Mutational analysis of a nanobody designed against a DUF5675 domain-containing protein

A loop tryptophan marks the site on the target, a DUF5675 domain-containing protein from Gammaproteobacteria, where it lies among aliphatic, polar and charged side chains. All structures and binding effects described here come from computation, and none has been measured experimentally.

Target sequence: MKLTRLKTSERGTFGKIQLPSGAVLSTLELPWLNNQRQISCIPASIYQCNIVNSPKFGRVYQVKDVPNRSHILIHAGNWTKDTQGCILVGMSNNDTQLFESRKALNLLMNELNGQSFKLEVIEAYE

Starting nanobody sequence: QVQLVESGGGLVQAGGSLRLSCAVSGRTSSIDFVGWFRQAPGKEREFVAGIFSLIGTTYVADSAKGRFTISRDNAKNSVYLQMDSLKPEDTALYYCAALKIRPSPGTSPSNPSDYWGQGTQVTVSS

Computed backbone of the complex, before any changes:
Amino acid sequence: MKLTRLKTSERGTFGKIQLPSGAVLSTLELPWLNNQRQISCIPASIYQCNIVNSPKFGRVYQVKDVPNRSHILIHAGNWTKDTQGCILVGMSNNDTQLFESRKALNLLMNELNGQSFKLEVIEAYE
Amino acid sequence: QVQLVESGGGLVQAGGSLRLSCAVSGRTSSIDFVGWFRQAPGKEREFVAGIFSLIGTTYVADSAKGRFTISRDNAKNSVYLQMDSLKPEDTALYYCAALKIRPSPGTSPSNPSDYWGQGTQVTVSS
């Protein structure tokens, strides 16, 4: 699965994630601020993602082995204030927020069906 | 090219208050975020609070929420950290840092360094 970061500013890092079916969802992450905990998105790389049960978010995927980061999840949220470095998914975006994040997460979870996967995070700004 | 001068540290009793100042000079147009970080002996440096330059969105670490407030004075190019209800575990060297939003370091290792101040000591006695 590939996550492509397309636009970044203090409003966040907007991108797209392609599901195995070819369906495409919008993504939102924090801007890159030197991998600092709580304020930065994660490094562009390839990550193993496994299902976990989060006390706060329930059954979601965790992005594993992120350098100097822990508990990086793919979860619901429409704004950068909803994340401290996790990846948010949505049905669409307007370059300020995501829309229908819960619906998008449900589609992702249903399609992956608890199976582990590799997430390639790439940047294609401009 | 960017200079950061911290002030306002010192020794304070538990429950007391301090106000840290960070004066930012030089090419301030190249800065997207000014933040406070701290490092206690034997611990990793951690984010405390920060503010974005354009919109002025603020972020405060979980350990400081409700006790610390970040603000800025654009006329003086200064960022302030108001620290209230101080605890002995807040004892650390506090750094001001100026960061630029940029692509994460994928295959390009040559991003300019962020700018860091020398630090100001905060010591909270019980």

Numbering is sequential along each chain and follows no antibody scheme. Target residues are labelled as such, and all others belong to the nanobody, whose binding loops are CDR1, CDR2 and CDR3. Each trial is compared with the parent sequence, meaning the best design up to that point.

In trial 1, the CDR3 mutation L99E is predicted to destabilize the complex. Like leucine, glutamate rests against target L33, and both it and R102 gain hydrogen bonds to target N34. These probably fail to repay the cost of placing a charge beside a hydrophobic side chain, and L99 stays.

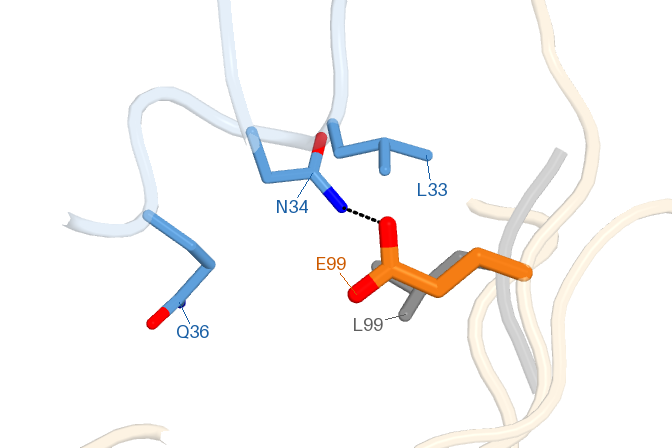
L99E beside target L33, N34 and Q36, with the old side chain in gray, the new one in orange and target residues in blue. Only one of the repeated predictions is pictured each time, with dashes for its possible hydrogen bonds; the text follows the consensus of the predictions, so the two can differ.

Trial 2 combines F33L and L99D, which are predicted to destabilize the complex greatly. In the parent sequence, F33 of CDR1 covers target L33 and I39, while L99 also meets target L33. The variant cannot be placed reliably, so its contacts are unknown, but a smaller side chain and an added charge may both suit this patch poorly.

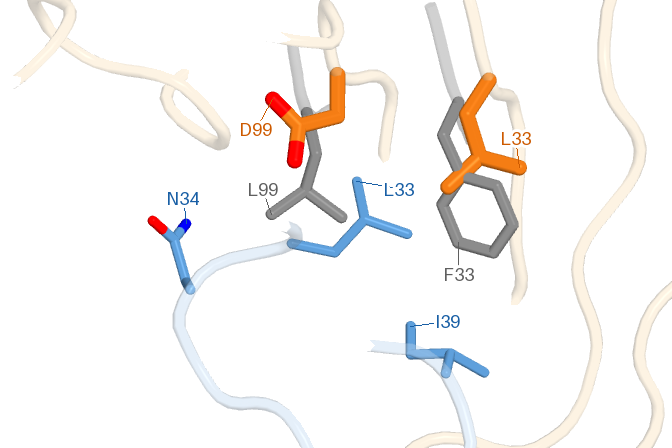
F33L and L99D with target L33, N34 and I39.

F33N alone, in trial 3, is also predicted to be strongly destabilizing. No dependable binding geometry emerges, which suggests that a small polar amide cannot replace the phenyl ring against target L33 and I39.

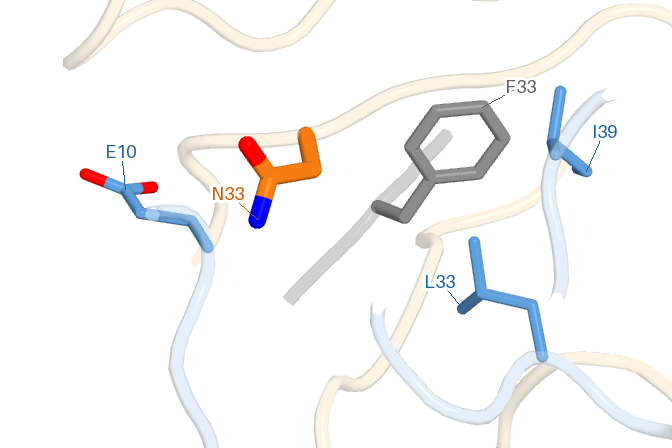
F33N with target E10, L33 and I39.

Trial 4 introduces F33Q, I55N, S104Y and D114I, and a large destabilization is predicted. The original residues provide packing from F33 and I55, hydrogen bonds from S104 to target A44 and E123, and another from D114 to target N34. The variant's placement is uncertain, and no single mutation can be blamed.

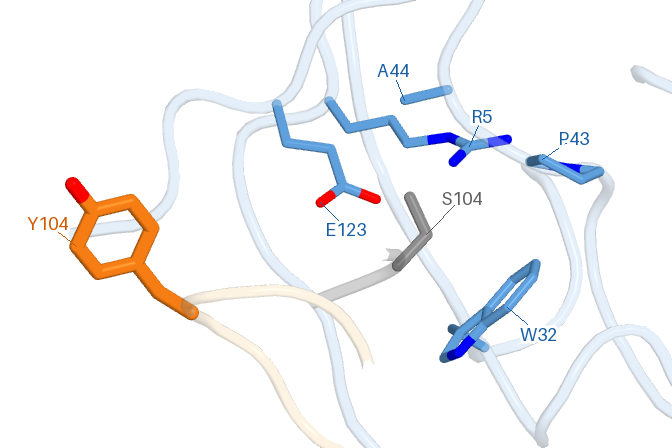
S104Y near target W32, P43, A44 and E123, with the variant superimposed on the earlier design's pose.

In trial 5, F52W, R102I, P103S and S104E are together predicted to destabilize the complex severely. W52 in CDR2 preserves packing against target E10, P31 and L33, I102 settles against target W32, and S103 remains peripheral. E104, however, loses serine's contacts with target W32, A44 and E123. Repulsion from target E123 is a plausible contributor, though it is not isolated here.

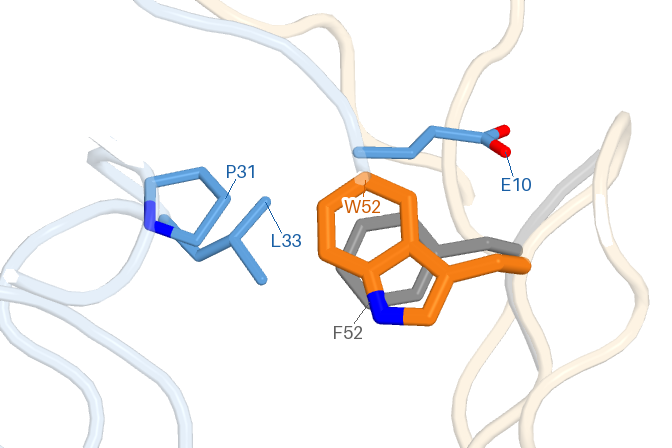
F52W with target E10, P31 and L33.

Trial 6 makes F33Y, I55H, L99Y and S104Q, leaving predicted stability about the same. Y33 keeps the hydrophobic contacts, H55 adds a hydrogen bond to the target E10 backbone, Y99 extends to target Q36 and I39, and Q104 reaches target P43. Meanwhile F52 loses target L33, and Y59 trades target L30 for target K81. Gains and losses may cancel, and the starting design remains the parent sequence.

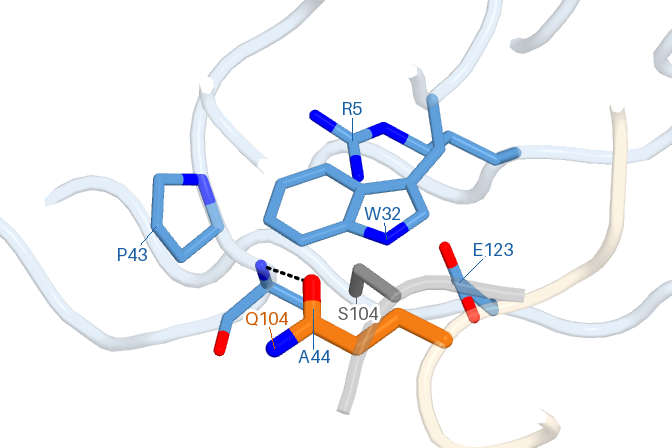
S104Q with target W32, P43, A44 and E123.

The CDR2 mutations of trial 7, F52Y and L54Y, are predicted to stabilize the complex. Y52 stays against target E10 and P31 but leaves target L33. Y54 retains the backbone hydrogen bond to target E10 and now also lies against that residue, which may explain the gain. Both mutations are carried forward.

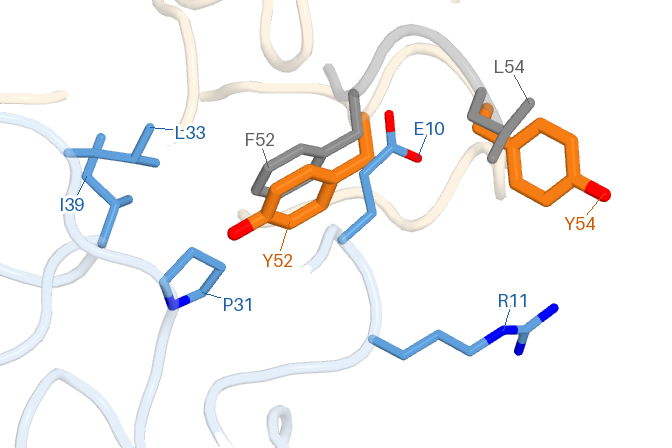
F52Y and L54Y with target E10, R11, P31 and L33.

In trial 8, D32N in CDR1 is predicted to stabilize the complex and joins the parent sequence. Aspartate holds a negative charge close to target E10, whereas asparagine packs against it and forms a hydrogen bond. Since the two side chains are nearly the same size, the benefit probably comes from replacing repulsion with a neutral hydrogen-bond donor.

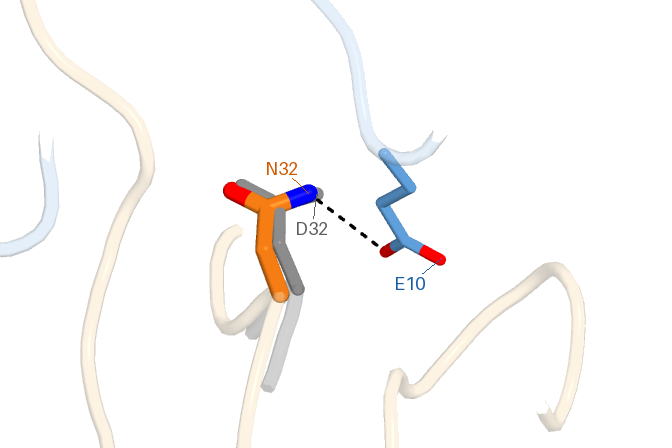
D32N beside target E10.

Trial 9 pairs Y54N with P105R, and further stabilization is predicted. N54 keeps tyrosine's contacts with target E10 and adds a side-chain hydrogen bond to it. In CDR3, proline's packing against target W32 gives way to an arginine that touches target A44 and bonds to its backbone. Either new bond could contribute, and both mutations are kept.

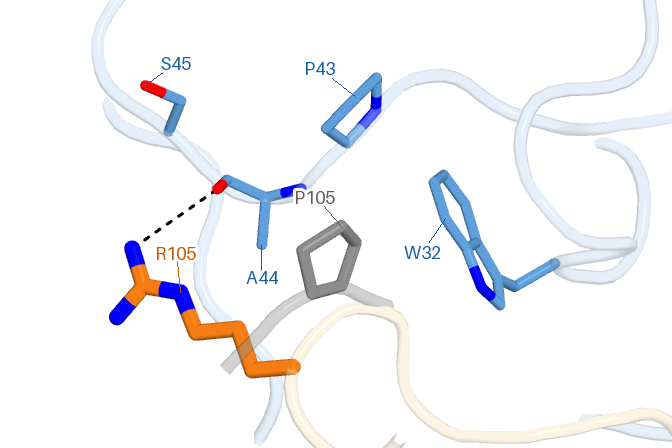
P105R with target W32, P43, A44 and S45.

In trial 10, S53L, L99F, S104Q and T107V are predicted to stabilize the complex, and all enter the parent sequence. F99 reaches beyond target L33 to target Q36 and I39, although framework F37 loses target Q36. Q104 gives up serine's side-chain bond to target E123, keeps its other contacts and adds packing against target P43. R105 shifts its hydrogen bonding from target A44 to target E123. L53 and V107 only graze the surface, so positions 99 and 104 are the likelier contributors, though similar mutations bring no net gain in trial 6.

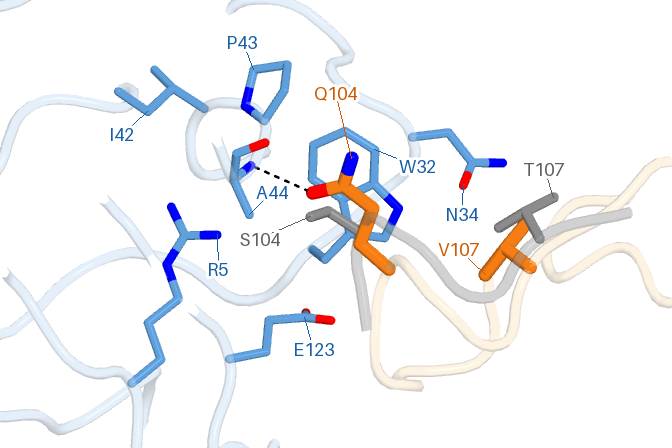
S104Q and T107V with target W32, N34, P43, A44 and E123.

F99Y, in trial 11, has little predicted effect on stability and is not adopted. Tyrosine still covers target L33 and I39, while contact with target Q36 passes to F37. The position appears to accept either ring.

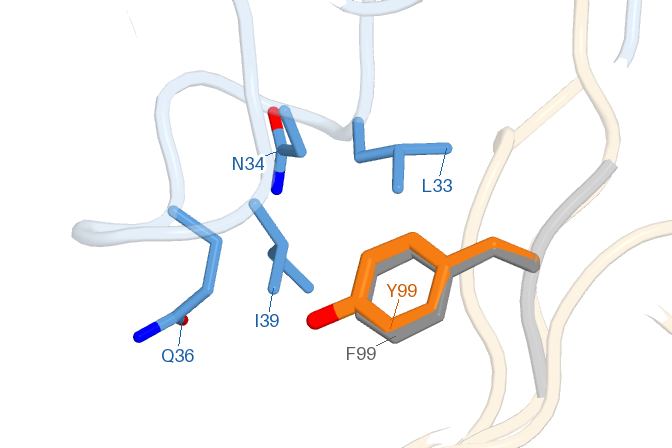
F99Y with target L33, N34, Q36 and I39.

Trial 12 tests Q104D, which is predicted to destabilize the complex greatly. Glutamine lies against target W32 and P43 and hydrogen-bonds to target A44 and E123. Aspartate holds no lasting contact, and neighbouring R105 also loses its bonds to target E123. A short acidic side chain is probably repelled by that glutamate, unsettling this stretch of CDR3.

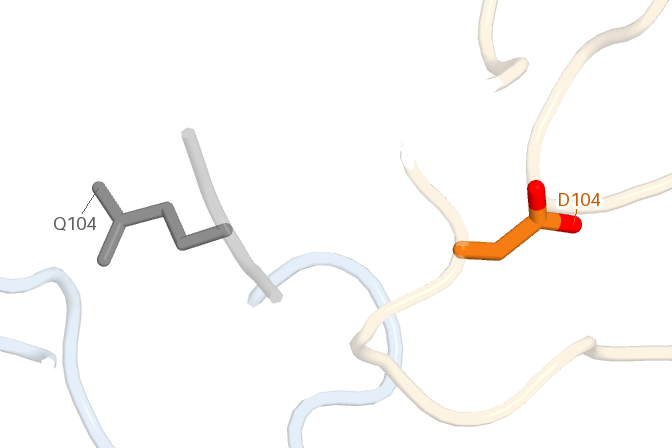
Q104D with the old binder superimposed on the new pose and no target residue near enough to draw.

In trial 13, Y59H in CDR2 is predicted to leave the complex about as stable as before. Y59 by now rests against target T80 and K81 and hydrogen-bonds to the threonine, whereas histidine only brushes this region. Those contacts seem to contribute little, and the parent sequence is unchanged.

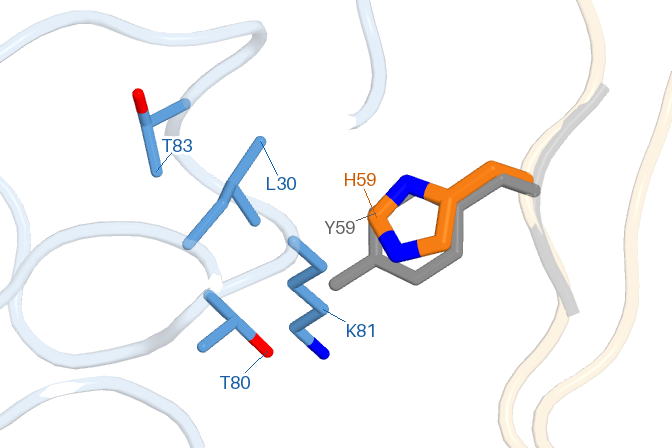
Y59H with target L30, T80, K81 and T83.

Trial 14 combines N32S, I55T, Q104S and R105Y, with a large predicted destabilization. S32 loses the hydrogen bond to target E10, while T55 gains one but leaves target R11. S104 no longer reaches target P43, and Y105 touches target E123 without arginine's hydrogen bonds. Losses across all three loops may add up.

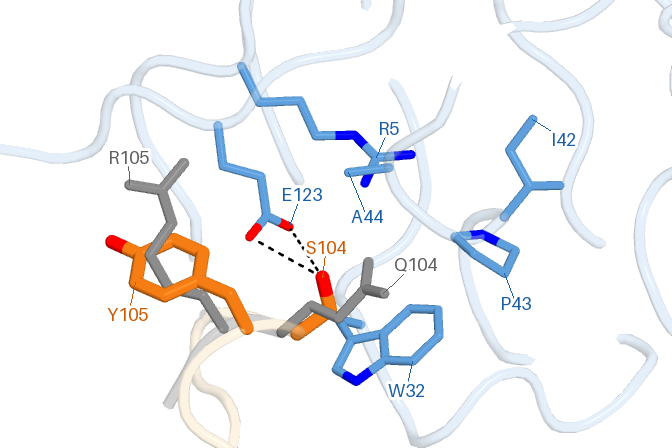
Q104S and R105Y with target W32, P43, A44 and E123.

I55M and Q104N, in trial 15, are predicted to destabilize the complex. M55 retains the contacts with target E10 and R11, and N104 those with target W32, P43, A44 and E123. The contacts therefore do not explain the result.

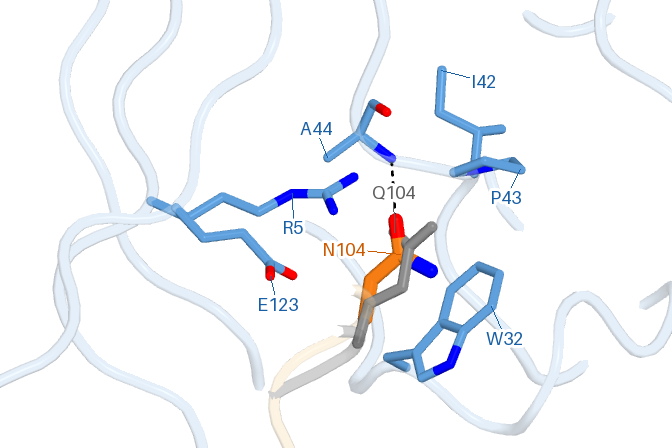
Q104N with target W32, P43, A44 and E123.

In trial 16, F33W, Y59I, P103V and D114K are predicted to be strongly destabilizing. They alter the ring on target L33 and I39, the tyrosine at target T80 and K81, the proline against target Y125 and the aspartate bonded to target N34. Without a trustworthy model of the bound variant, the cause stays unresolved.

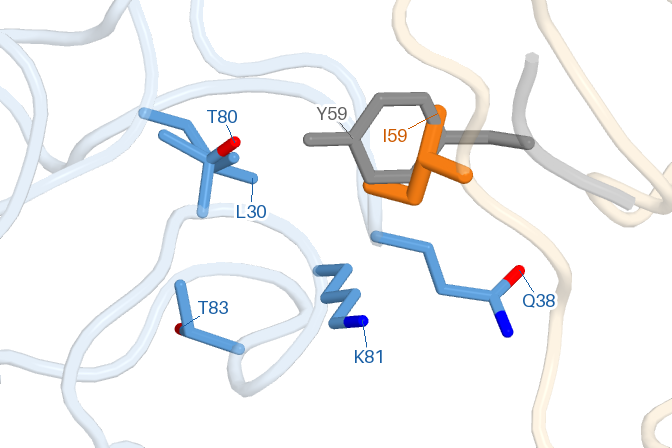
Y59I with target L30, Q38, T80, K81 and T83.

Trial 17 makes N32S and Q104S, which are predicted to destabilize the complex. S32 touches target E10 without hydrogen-bonding to it. S104 regains a side-chain bond to target E123 but loses target P43, and the R105 backbone loses its bond to target E123. Serine may be too short at one or both positions. The heavier loss in trial 14 suggests that I55T, R105Y or both do additional harm there.

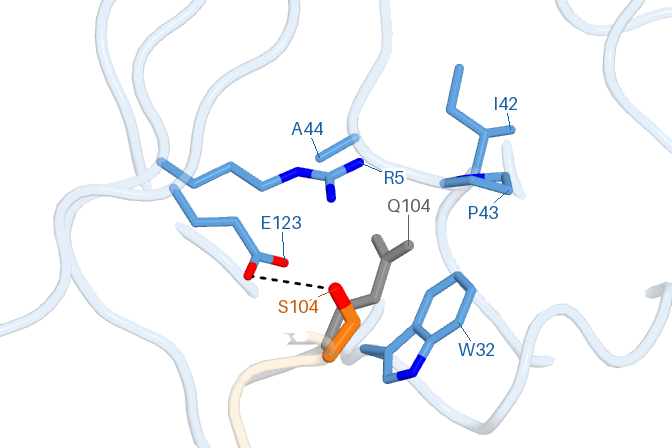
Q104S with target W32, P43, A44 and E123.

The best design is that of trial 10, predicted to form a far more stable complex than the starting nanobody. It carries D32N, F52Y, S53L, L54N, L99F, S104Q, P105R and T107V.

Final sequence: QVQLVESGGGLVQAGGSLRLSCAVSGRTSSINFVGWFRQAPGKEREFVAGIYLNIGTTYVADSAKGRFTISRDNAKNSVYLQMDSLKPEDTALYYCAAFKIRPQRGVSPSNPSDYWGQGTQVTVSS

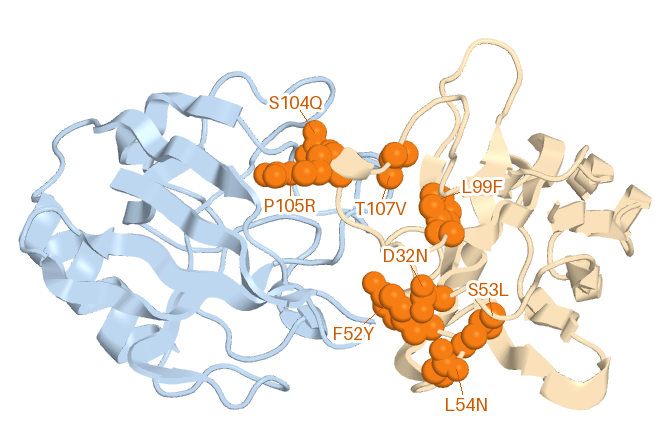
The whole final complex, with the target in pale blue, the nanobody in pale orange and side chains that differ from the start as orange spheres.

Overall, the predictions favor a binder that serves three parts of this target. Around target E10, they favor neutral hydrogen-bond donors, most clearly N32 and possibly N54, supported by packing from Y52, I55 and I101. Over target L33 and I39, they favor aromatic rings, with phenylalanine at position 33 and phenylalanine or tyrosine at 99. Along target W32, P43, A44 and E123, they favor the long polar side chains of Q104 and R105, although both arrive alongside other mutations. The salt bridge from E44 to target R37 and the bond from D114 to target N34 are retained but never tested alone, while position 59 tolerates histidine. The predictions argue against acidic side chains at positions 32, 99 and 104, and against a small polar residue in place of F33.